The chemical problem here is a small, mixed surface. The target, protocatechuate 3,4-dioxygenase from Actinomycetes (possibly one domain of it), offers short nonpolar side chains set among acids, with a few basic residues nearby. An antibody Fv has to fill the shallow nonpolar parts closely while giving each charge a suitable partner. Structures and outcomes alike are computed here, and what is predicted for binding may not match what an experiment would show.

Target sequence: MNKMFMSLRTAADRERFLADEQAYCTEFGLTPGQQTAVADRDWNAMLDLGGSIFYVYKLAMLDGRSMQYLGGVFTGMTEDEFVAALRSGGRING

Starting VH and VL: VH: QVQLVQSGAEVKKPGSSVKVSCKASGGDFEYDTISWVRQAPGQGLEWMGRIFPYAGSTNYAQKFQGRVTITADKSTSTAYMELSSLRSEDTAVYYCARSVTTPGYGRRLPAYWGQGTLVTVSS VL: DIQMTQSPSSVSASVGDRVTITCRASQGISKYLAWYQQTPGKAPKLLIYAASNLQSGVPSRFSGSGSGTDFTLTISSLQPEDFATYYCQQYSNYPRTFGPGTKVDIK

This is the structural model for those sequences.
Amino acid sequence: MNKMFMSLRTAADRERFLADEQAYCTEFGLTPGQQTAVADRDWNAMLDLGGSIFYVYKLAMLDGRSMQYLGGVFTGMTEDEFVAALRSGGRING
Amino acid sequence: QVQLVQSGAEVKKPGSSVKVSCKASGGDFEYDTISWVRQAPGQGLEWMGRIFPYAGSTNYAQKFQGRVTITADKSTSTAYMELSSLRSEDTAVYYCARSVTTPGYGRRLPAYWGQGTLVTVSS
Amino acid sequence: DIQMTQSPSSVSASVGDRVTITCRASQGISKYLAWYQQTPGKAPKLLIYAASNLQSGVPSRFSGSGSGTDFTLTISSLQPEDFATYYCQQYSNYPRTFGPGTKVDIK
Repeated sequence: MNKMFMSLRTAADRERFLADEQAYCTEFGLTPGQQTAVADRDWNAMLDLGGSIFYVYKLAMLDGRSMQYLGGVFTGMTEDEFVAALRSGGRING
Repeated sequence: QVQLVQSGAEVKKPGSSVKVSCKASGGDFEYDTISWVRQAPGQGLEWMGRIFPYAGSTNYAQKFQGRVTITADKSTSTAYMELSSLRSEDTAVYYCARSVTTPGYGRRLPAYWGQGTLVTVSS
Repeated sequence: DIQMTQSPSSVSASVGDRVTITCRASQGISKYLAWYQQTPGKAPKLLIYAASNLQSGVPSRFSGSGSGTDFTLTISSLQPEDFATYYCQQYSNYPRTFGPGTKVDIK
């Protein structure tokens, strides 16, 4: 999973992934559960299935998502709510 | 062949809870996403939430956050939707749907639907 | 959340007419737009996925187009069995969201 996400740093690999995401996931040996998590953009399941936040963020960047969006997802709030929590002195990691 | 069979119609009082079941047959239940969608009489479709049974992960629409709980039992291939603190405006047909990946595209959408379960909330 | 709108809310048309329904997303959803048909008393049926691809078993008179925020469903020659309500749905992001629906009545 993380090796696949790292590959998305290059434009050529991003193009291959977007052309057929399922085939790309299979090429990198993702398990059926991992493929479903990627297909569904289930960010929390990606972490539960061995994805690290840094590599999962590579996919989020491809989707045009911010780190703050992912922060909201992982803490159960909207991006705007998450940004508001950061402004009040709340950080994700403490 | 994918089929979804839902539990029968229910009549509930305001303030109570309802739990609707959705039994899947065919396909690979634990690796599919199960979505719940409701439709009030004469109204449109309203997405409530979903579960990924393999990981147990859920997403809920903001409107239902705090009142809805979606669960799955992989051993029986059955998903459940529980809605608490029922009000008259929760009167609706509740559908489960199995979301699948379409050919050549990575995102999942509801493709196979259950028959629907009418929940009536009345005093 | 991505809000979906549809136009028109209803249309009356005759058998054989061309019917066009539009759907707009509040932000870009690429091609991740589906169309559903629902007849009274039945569950929705998937017609089109990824904006323009016909689901298996759907008649060729149905077609979809669009990308980004603006999408169109077209019925090239309306048939009596096409009396239904049509919903668009984005599946780019969670939560998924439906359009409010377009009711097609046959005169």

Numbering runs sequentially along each chain, so it differs from the usual antibody schemes. The target residues in question lie mostly on helices, among them Leu18, Glu21, Pro32, Gly33, Thr36, Ala39, Asp40, Ala45 and Leu49, with Asp20, Arg41, Asp42 and Arg65 in loops. The starting design has no reliably modelled placement on the target, so its contacts cannot be read.

## Step 1: VL Arg96 to Phe

This edit, in CDR L3, swaps a long, positively charged side chain for a flat, nonpolar aromatic one. The predicted effect is neutral, and the starting design stays the best design so far. Neither version is placed with confidence, so no contact can explain the result. The swap gives up a charge that could in principle serve an acidic surface, but this step cannot show whether that matters.

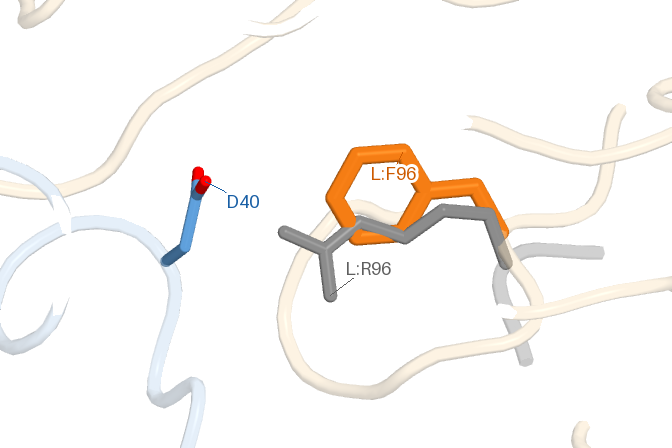
VL Arg96 to Phe, with the old side chain in gray, the new one in orange and the target's Asp40 in blue. Each close-up shows one of several predicted models, with close polar atoms joined by dashes; a bond that most other predictions lack is treated as absent in the text.

## Step 2: VH Tyr54 to Asp

In CDR H2, a large aromatic residue becomes a short acid. The predicted effect is negative, and the edit is dropped. Again neither version has a trustworthy placement, so the contacts give no reason. In general terms, the edit removes a broad ring able to cover nonpolar surface and adds a negative charge to a binder facing a target with many acids.

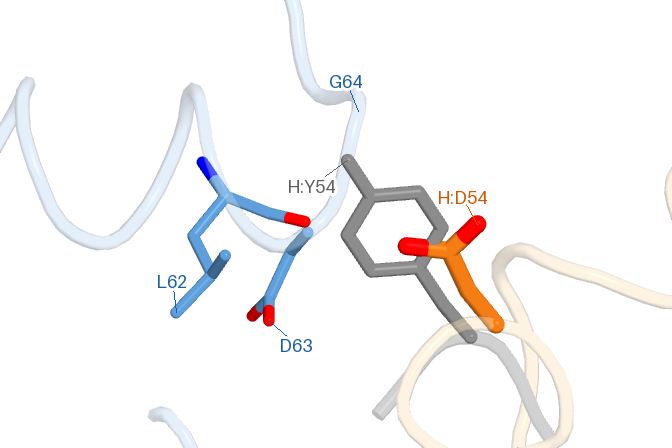
VH Tyr54 to Asp, with the old binder laid onto the new pose, near the target's Leu62, Asp63 and Gly64.

## Step 3: VH Gly106 to His

Here a residue with no side chain, in the long CDR H3 loop, gains a polar aromatic ring. The modelled interface is unchanged in rank, and the best design so far remains the starting one. The placement is still uncertain before and after, so there is no contact to credit or blame. Replacing glycine also tends to reduce a loop's flexibility, though nothing here shows that this has an effect.

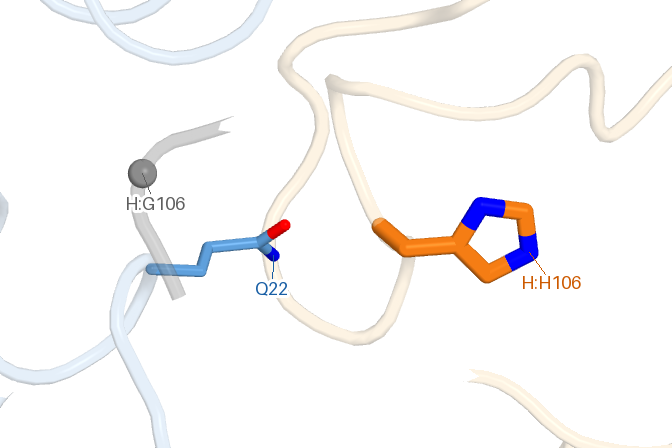
VH Gly106 to His, with the old binder laid onto the new pose, near the target's Gln22.

## Step 4: VH Gly104 to Lys, with VL Tyr94 to His

Two edits arrive together: CDR H3 gains a long basic side chain, and CDR L3 exchanges a tyrosine for the smaller, polar histidine. The predicted effect is positive, and both edits are carried forward.

Contacts can now be read. VL His94 rests against the target's Asp40 and hydrogen-bonds to both its side chain and its backbone. VH Lys104 makes only slight contact with the target's Ala19 and Asp20. Polar and basic groups plausibly suit this acidic area, but the edits were not tried separately, so neither can be given the credit.

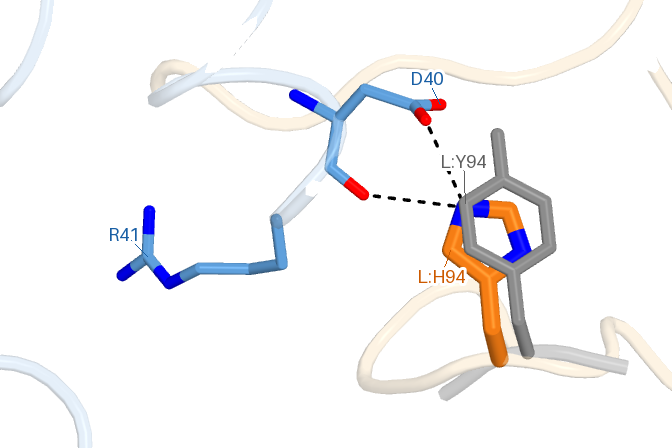
VL Tyr94 to His beside the target's Asp40 and Arg41.

## Step 5: VH Ala55 to Val

This edit in CDR H2 enlarges a small nonpolar side chain by two carbons. The modelled interface improves, and Val55 joins the best design so far.

Ala55 already touches the target's Ala45. Val55 keeps that contact and reaches the target's Leu49 as well. The likely reason is the extra nonpolar contact, which suits a spot lined by alanine and leucine. Elsewhere, VH Gln62 loses its contact with the target's Thr78, a loss that evidently does not cancel the predicted gain.

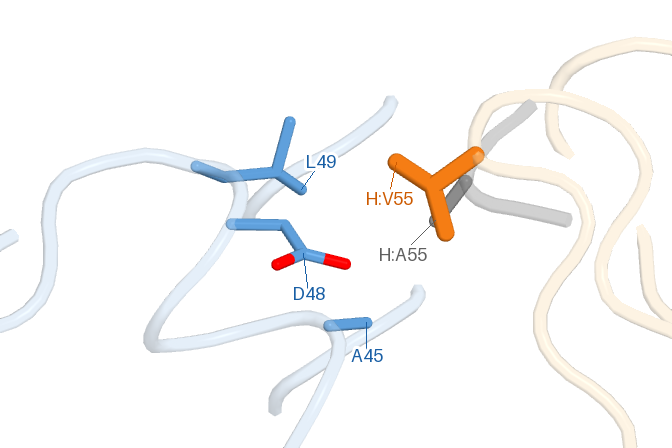
VH Ala55 to Val facing the target's Ala45, Asp48 and Leu49.

## Step 6: VH Tyr31 to Ser

In CDR H1, a large aromatic side chain is cut down to a small hydroxyl-bearing one. The predicted effect is strongly negative, and Tyr31 stays.

Before the edit, the Tyr31 side chain lies against the target's Pro32 and Gly33, while its backbone hydrogen-bonds to the target's Thr36. Ser31 keeps the backbone bond but loses both side-chain contacts. This suggests that the bond alone is not enough, and that the bulk over proline and glycine matters.

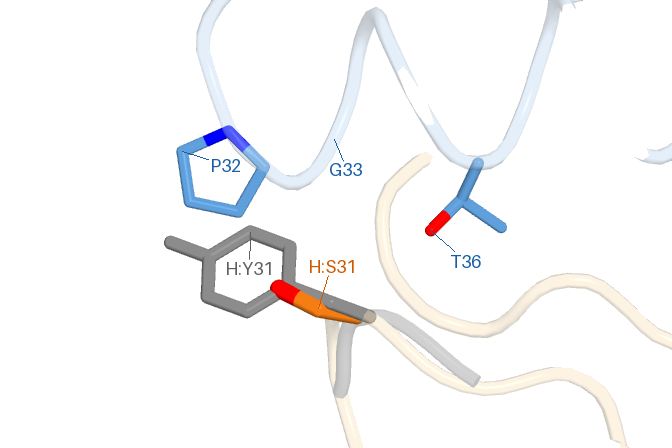
VH Tyr31 to Ser near the target's Pro32, Gly33 and Thr36.

## Step 7: VL Ser92 to Asp

A small, neutral residue in CDR L3 becomes an acid. The predicted effect is positive, and Asp92 is carried forward.

Ser92 only brushes the target's Arg65. Asp92 forms a salt bridge with it, and its backbone hydrogen-bonds to the same arginine. Opposite charges offer a simple explanation. The new model also brings VH Arg107 close to Arg65, a pairing of like charges that would be expected to count against binding, yet the overall prediction still favors the edit.

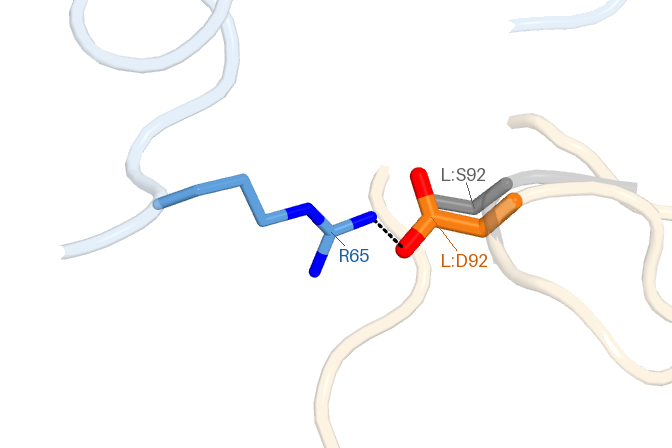
VL Ser92 to Asp beside the target's Arg65.

## Step 8: VH Tyr105 to Arg

In CDR H3, an aromatic ring gives way to a long, flexible, positively charged chain. The predicted effect is neutral, and Tyr105 is kept in the best design so far.

Both residues touch the target's Leu18 and Glu21 only lightly. Arginine could in principle pair with Glu21, but no salt bridge appears in the model, which may be why the charge brings no predicted benefit.

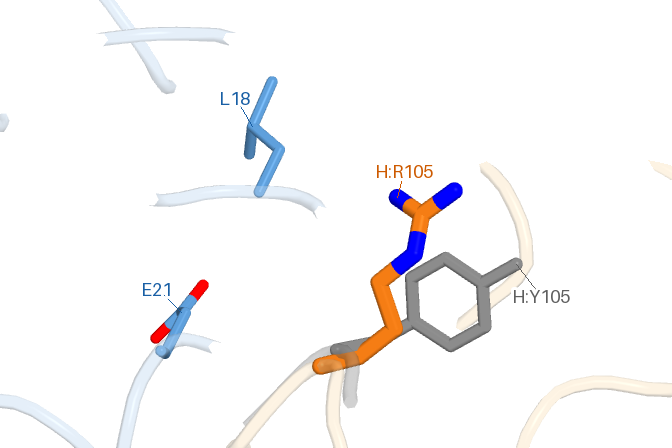
VH Tyr105 to Arg near the target's Leu18 and Glu21.

## Step 9: VH Thr102 to Val

This CDR H3 edit trades a hydroxyl for a methyl group at nearly constant size. The modelled interface neither improves nor deteriorates, and Thr102 remains.

Neither side chain has a lasting contact with the target. A modest change in polarity at a position that does not touch the partner would be expected to have little direct effect.

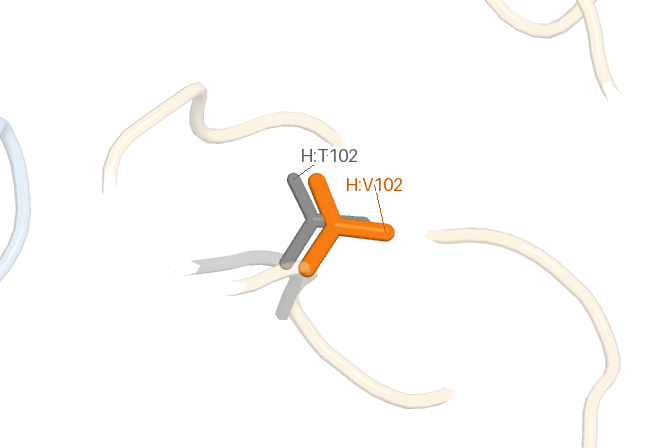
VH Thr102 to Val, with no target residue close enough to be drawn.

## Step 10: VH Tyr54 to Glu

CDR H2 again exchanges its tyrosine for an acid, this time one with a longer chain than aspartate. The predicted effect is neutral, so the best design so far keeps Tyr54.

Tyr54 lies against the target's Gly33 and Leu49, whereas Glu54 has only faint contact with them. Meanwhile, VH Phe52 gains contact with Leu49, and VH Val55 with the target's Asp48. These neighboring contacts may offset the loss. Aspartate at this position fares worse in Step 2, but that comparison lacks a dependable placement, so the difference between the two acids remains unexplained.

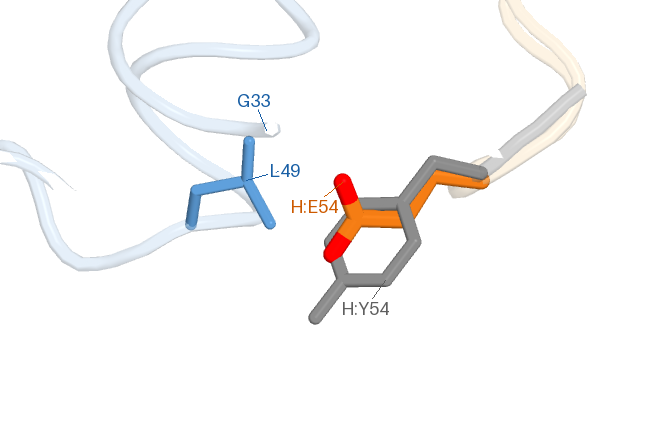
VH Tyr54 to Glu near the target's Gly33 and Leu49.

## Step 11: VH Tyr31 to Leu, with VH Arg107 to Thr

The first edit replaces an aromatic ring in CDR H1 with a branched nonpolar chain; the second replaces a long basic residue in CDR H3 with a short neutral one. Together they make the modelled interface deteriorate sharply, and neither is kept.

Leu31 still touches the target's Pro32 and keeps the backbone hydrogen bond to Thr36, but loses Gly33. The change at 107 costs more contacts: Arg107 has a salt bridge with the target's Asp63, contact with Arg41 and a backbone-to-backbone hydrogen bond with Ala39, while Thr107 only grazes Ala39. VH Thr101 and Arg108 also lose contact with Ala39. New hydrogen bonds from VH Arg108 to Thr36 and from VL Arg96 to the backbone of Asp40 do not rescue the prediction. Losing the salt bridge is a plausible cause, but the pair cannot be separated.

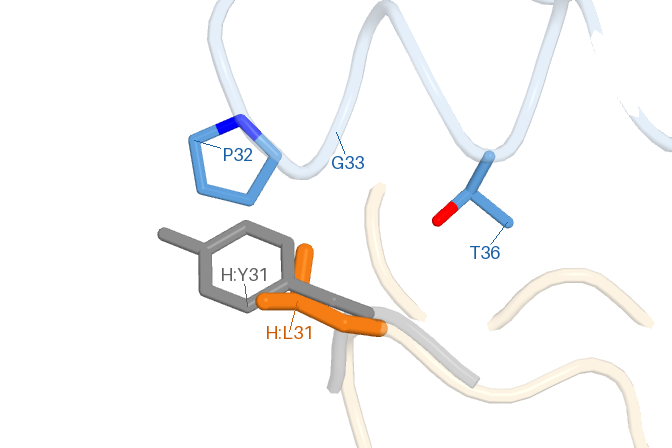
VH Tyr31 to Leu near the target's Pro32, Gly33 and Thr36.

## Step 12: VH Tyr31 to Phe

This edit removes only the hydroxyl from the CDR H1 tyrosine and leaves the ring. The predicted effect is neutral, and Tyr31 stays in place.

Phe31 reproduces every listed contact: the ring against the target's Pro32 and Gly33, and the backbone hydrogen bond to Thr36. Beside the large loss with serine, this suggests that the aromatic ring does the work here and the hydroxyl adds little.

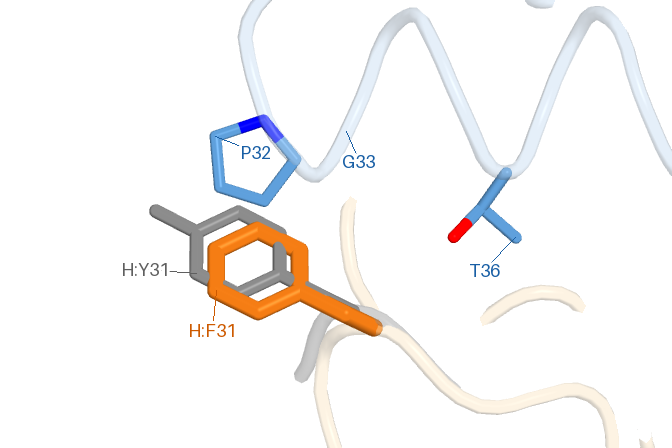
VH Tyr31 to Phe near the target's Pro32, Gly33 and Thr36.

## Step 13: VH Phe52 to Tyr, VH Tyr105 to Arg and VL Asn93 to Asp

Three edits come together: a hydroxyl added to a CDR H2 ring, the arginine of Step 8 in CDR H3, and a neutral amide turned into an acid in CDR L3. The modelled interface improves, and all three are carried forward.

Tyr52 keeps the contacts of Phe52 with the target's Gly33, Thr36, Ala37 and Ala45, and adds a hydrogen bond to the backbone of Gly33. Arg105 now hydrogen-bonds to the backbone of Leu18. Asp93 keeps the contacts of Asn93 with Arg65 and Tyr69, including the hydrogen bond to Tyr69, while placing a negative charge near Arg65. Each change is chemically reasonable, but the gain belongs to the set. Arginine at 105 is neutral on its own in Step 8.

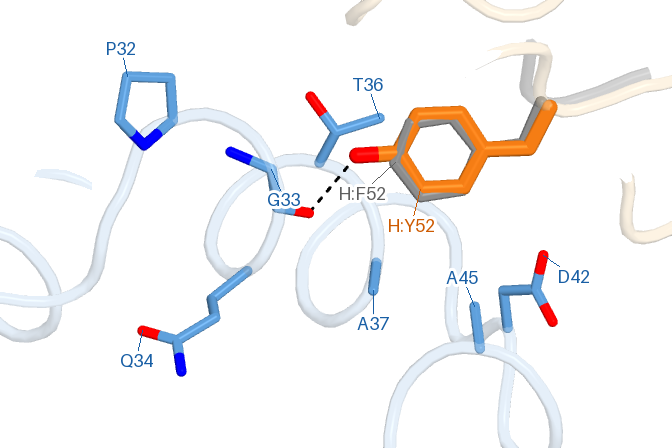
VH Phe52 to Tyr among the target's Pro32, Gly33, Gln34, Thr36, Ala37, Asp42 and Ala45.

## Step 14: VL Gln55 to Glu

In CDR L2, a neutral amide becomes an acid of similar size. The predicted effect is neutral, and Gln55 is retained.

Neither residue has a stable contact with the target. Small shifts appear elsewhere: VH Thr33 touches Asp40, and the backbone hydrogen bond with Ala39 passes from VH Arg107 to VH Arg108. Arg107 also moves out of its close approach to Arg65. None of this changes the overall prediction.

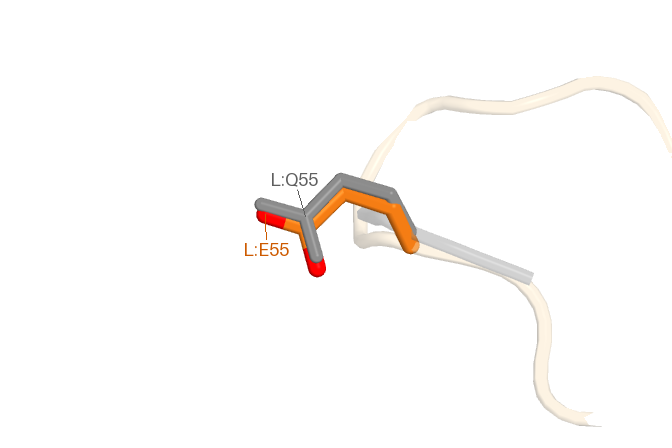
VL Gln55 to Glu, with no target residue close enough to be drawn.

## Step 15: VH Ile34 to Phe

A branched nonpolar residue in CDR H1 becomes a larger aromatic one. The modelled interface holds level, and Ile34 stays.

Neither side chain has a lasting contact with the target. VH Arg50 gains contact with the target's Asp42, but this brings no predicted advantage.

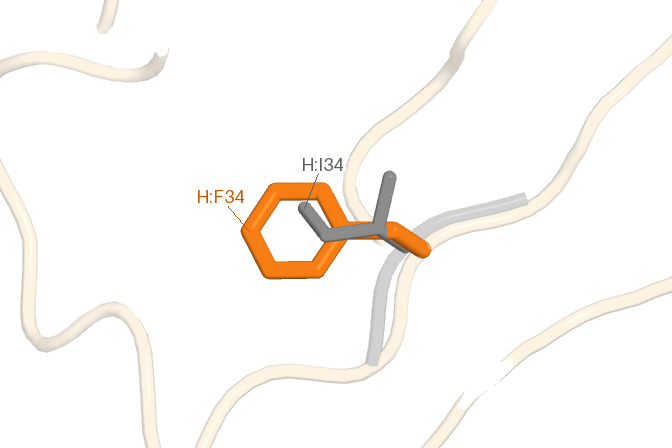
VH Ile34 to Phe, with no target residue close enough to be drawn.

## What this target wants from a binder

The overall best is the design reached in Step 13. It is predicted to be far better than the start, and its modelled placement is now confident.

Final VH and VL: VH: QVQLVQSGAEVKKPGSSVKVSCKASGGDFEYDTISWVRQAPGQGLEWMGRIYPYVGSTNYAQKFQGRVTITADKSTSTAYMELSSLRSEDTAVYYCARSVTTPKRGRRLPAYWGQGTLVTVSS VL: DIQMTQSPSSVSASVGDRVTITCRASQGISKYLAWYQQTPGKAPKLLIYAASNLQSGVPSRFSGSGSGTDFTLTISSLQPEDFATYYCQQYDDHPRTFGPGTKVDIK

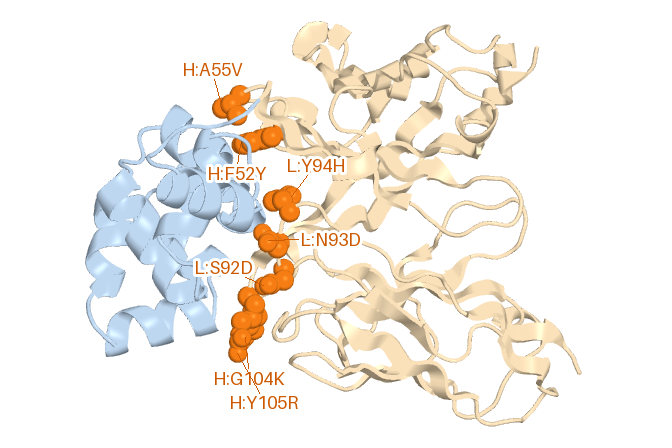
The whole final complex, with the target in pale blue, the binder in pale orange and the side chains that differ from the start as orange spheres.

The predictions favor an aromatic ring at VH 31, over the target's Pro32 and Gly33. Tyrosine and phenylalanine serve equally well, while serine is to be avoided. Leucine is doubtful, since it was tried only alongside the loss of Arg107. At VH 55, valine is favored over alanine against Ala45 and Leu49. At VH 52, an aromatic ring fills the area around Gly33, Thr36, Ala37 and Ala45, and tyrosine's added hydrogen bond is promising but not proven by itself. VH Tyr54 covers Gly33 and Leu49, yet glutamate is tolerated in the model; aspartate looks riskier.

Charge should be matched locally. Near the target's Arg65, an acid at VL 92 is favored, and one at VL 93 is compatible with the best design. Around Asp40, VL His94 and Arg96 and VH Arg50 supply hydrogen bonds or salt bridges, with Arg50 also reaching Asp42. The benefit of His94 is not separated from that of VH Lys104, and the early neutral result at VL 96 leaves the value of its arginine open. VH Arg107 pairs with Asp63 despite sitting near Arg41 and Arg65, so removing it looks risky, though this was never tested alone. Edits at VH 102, VH 34 and VL 55, which do not touch the target, offer little predicted return.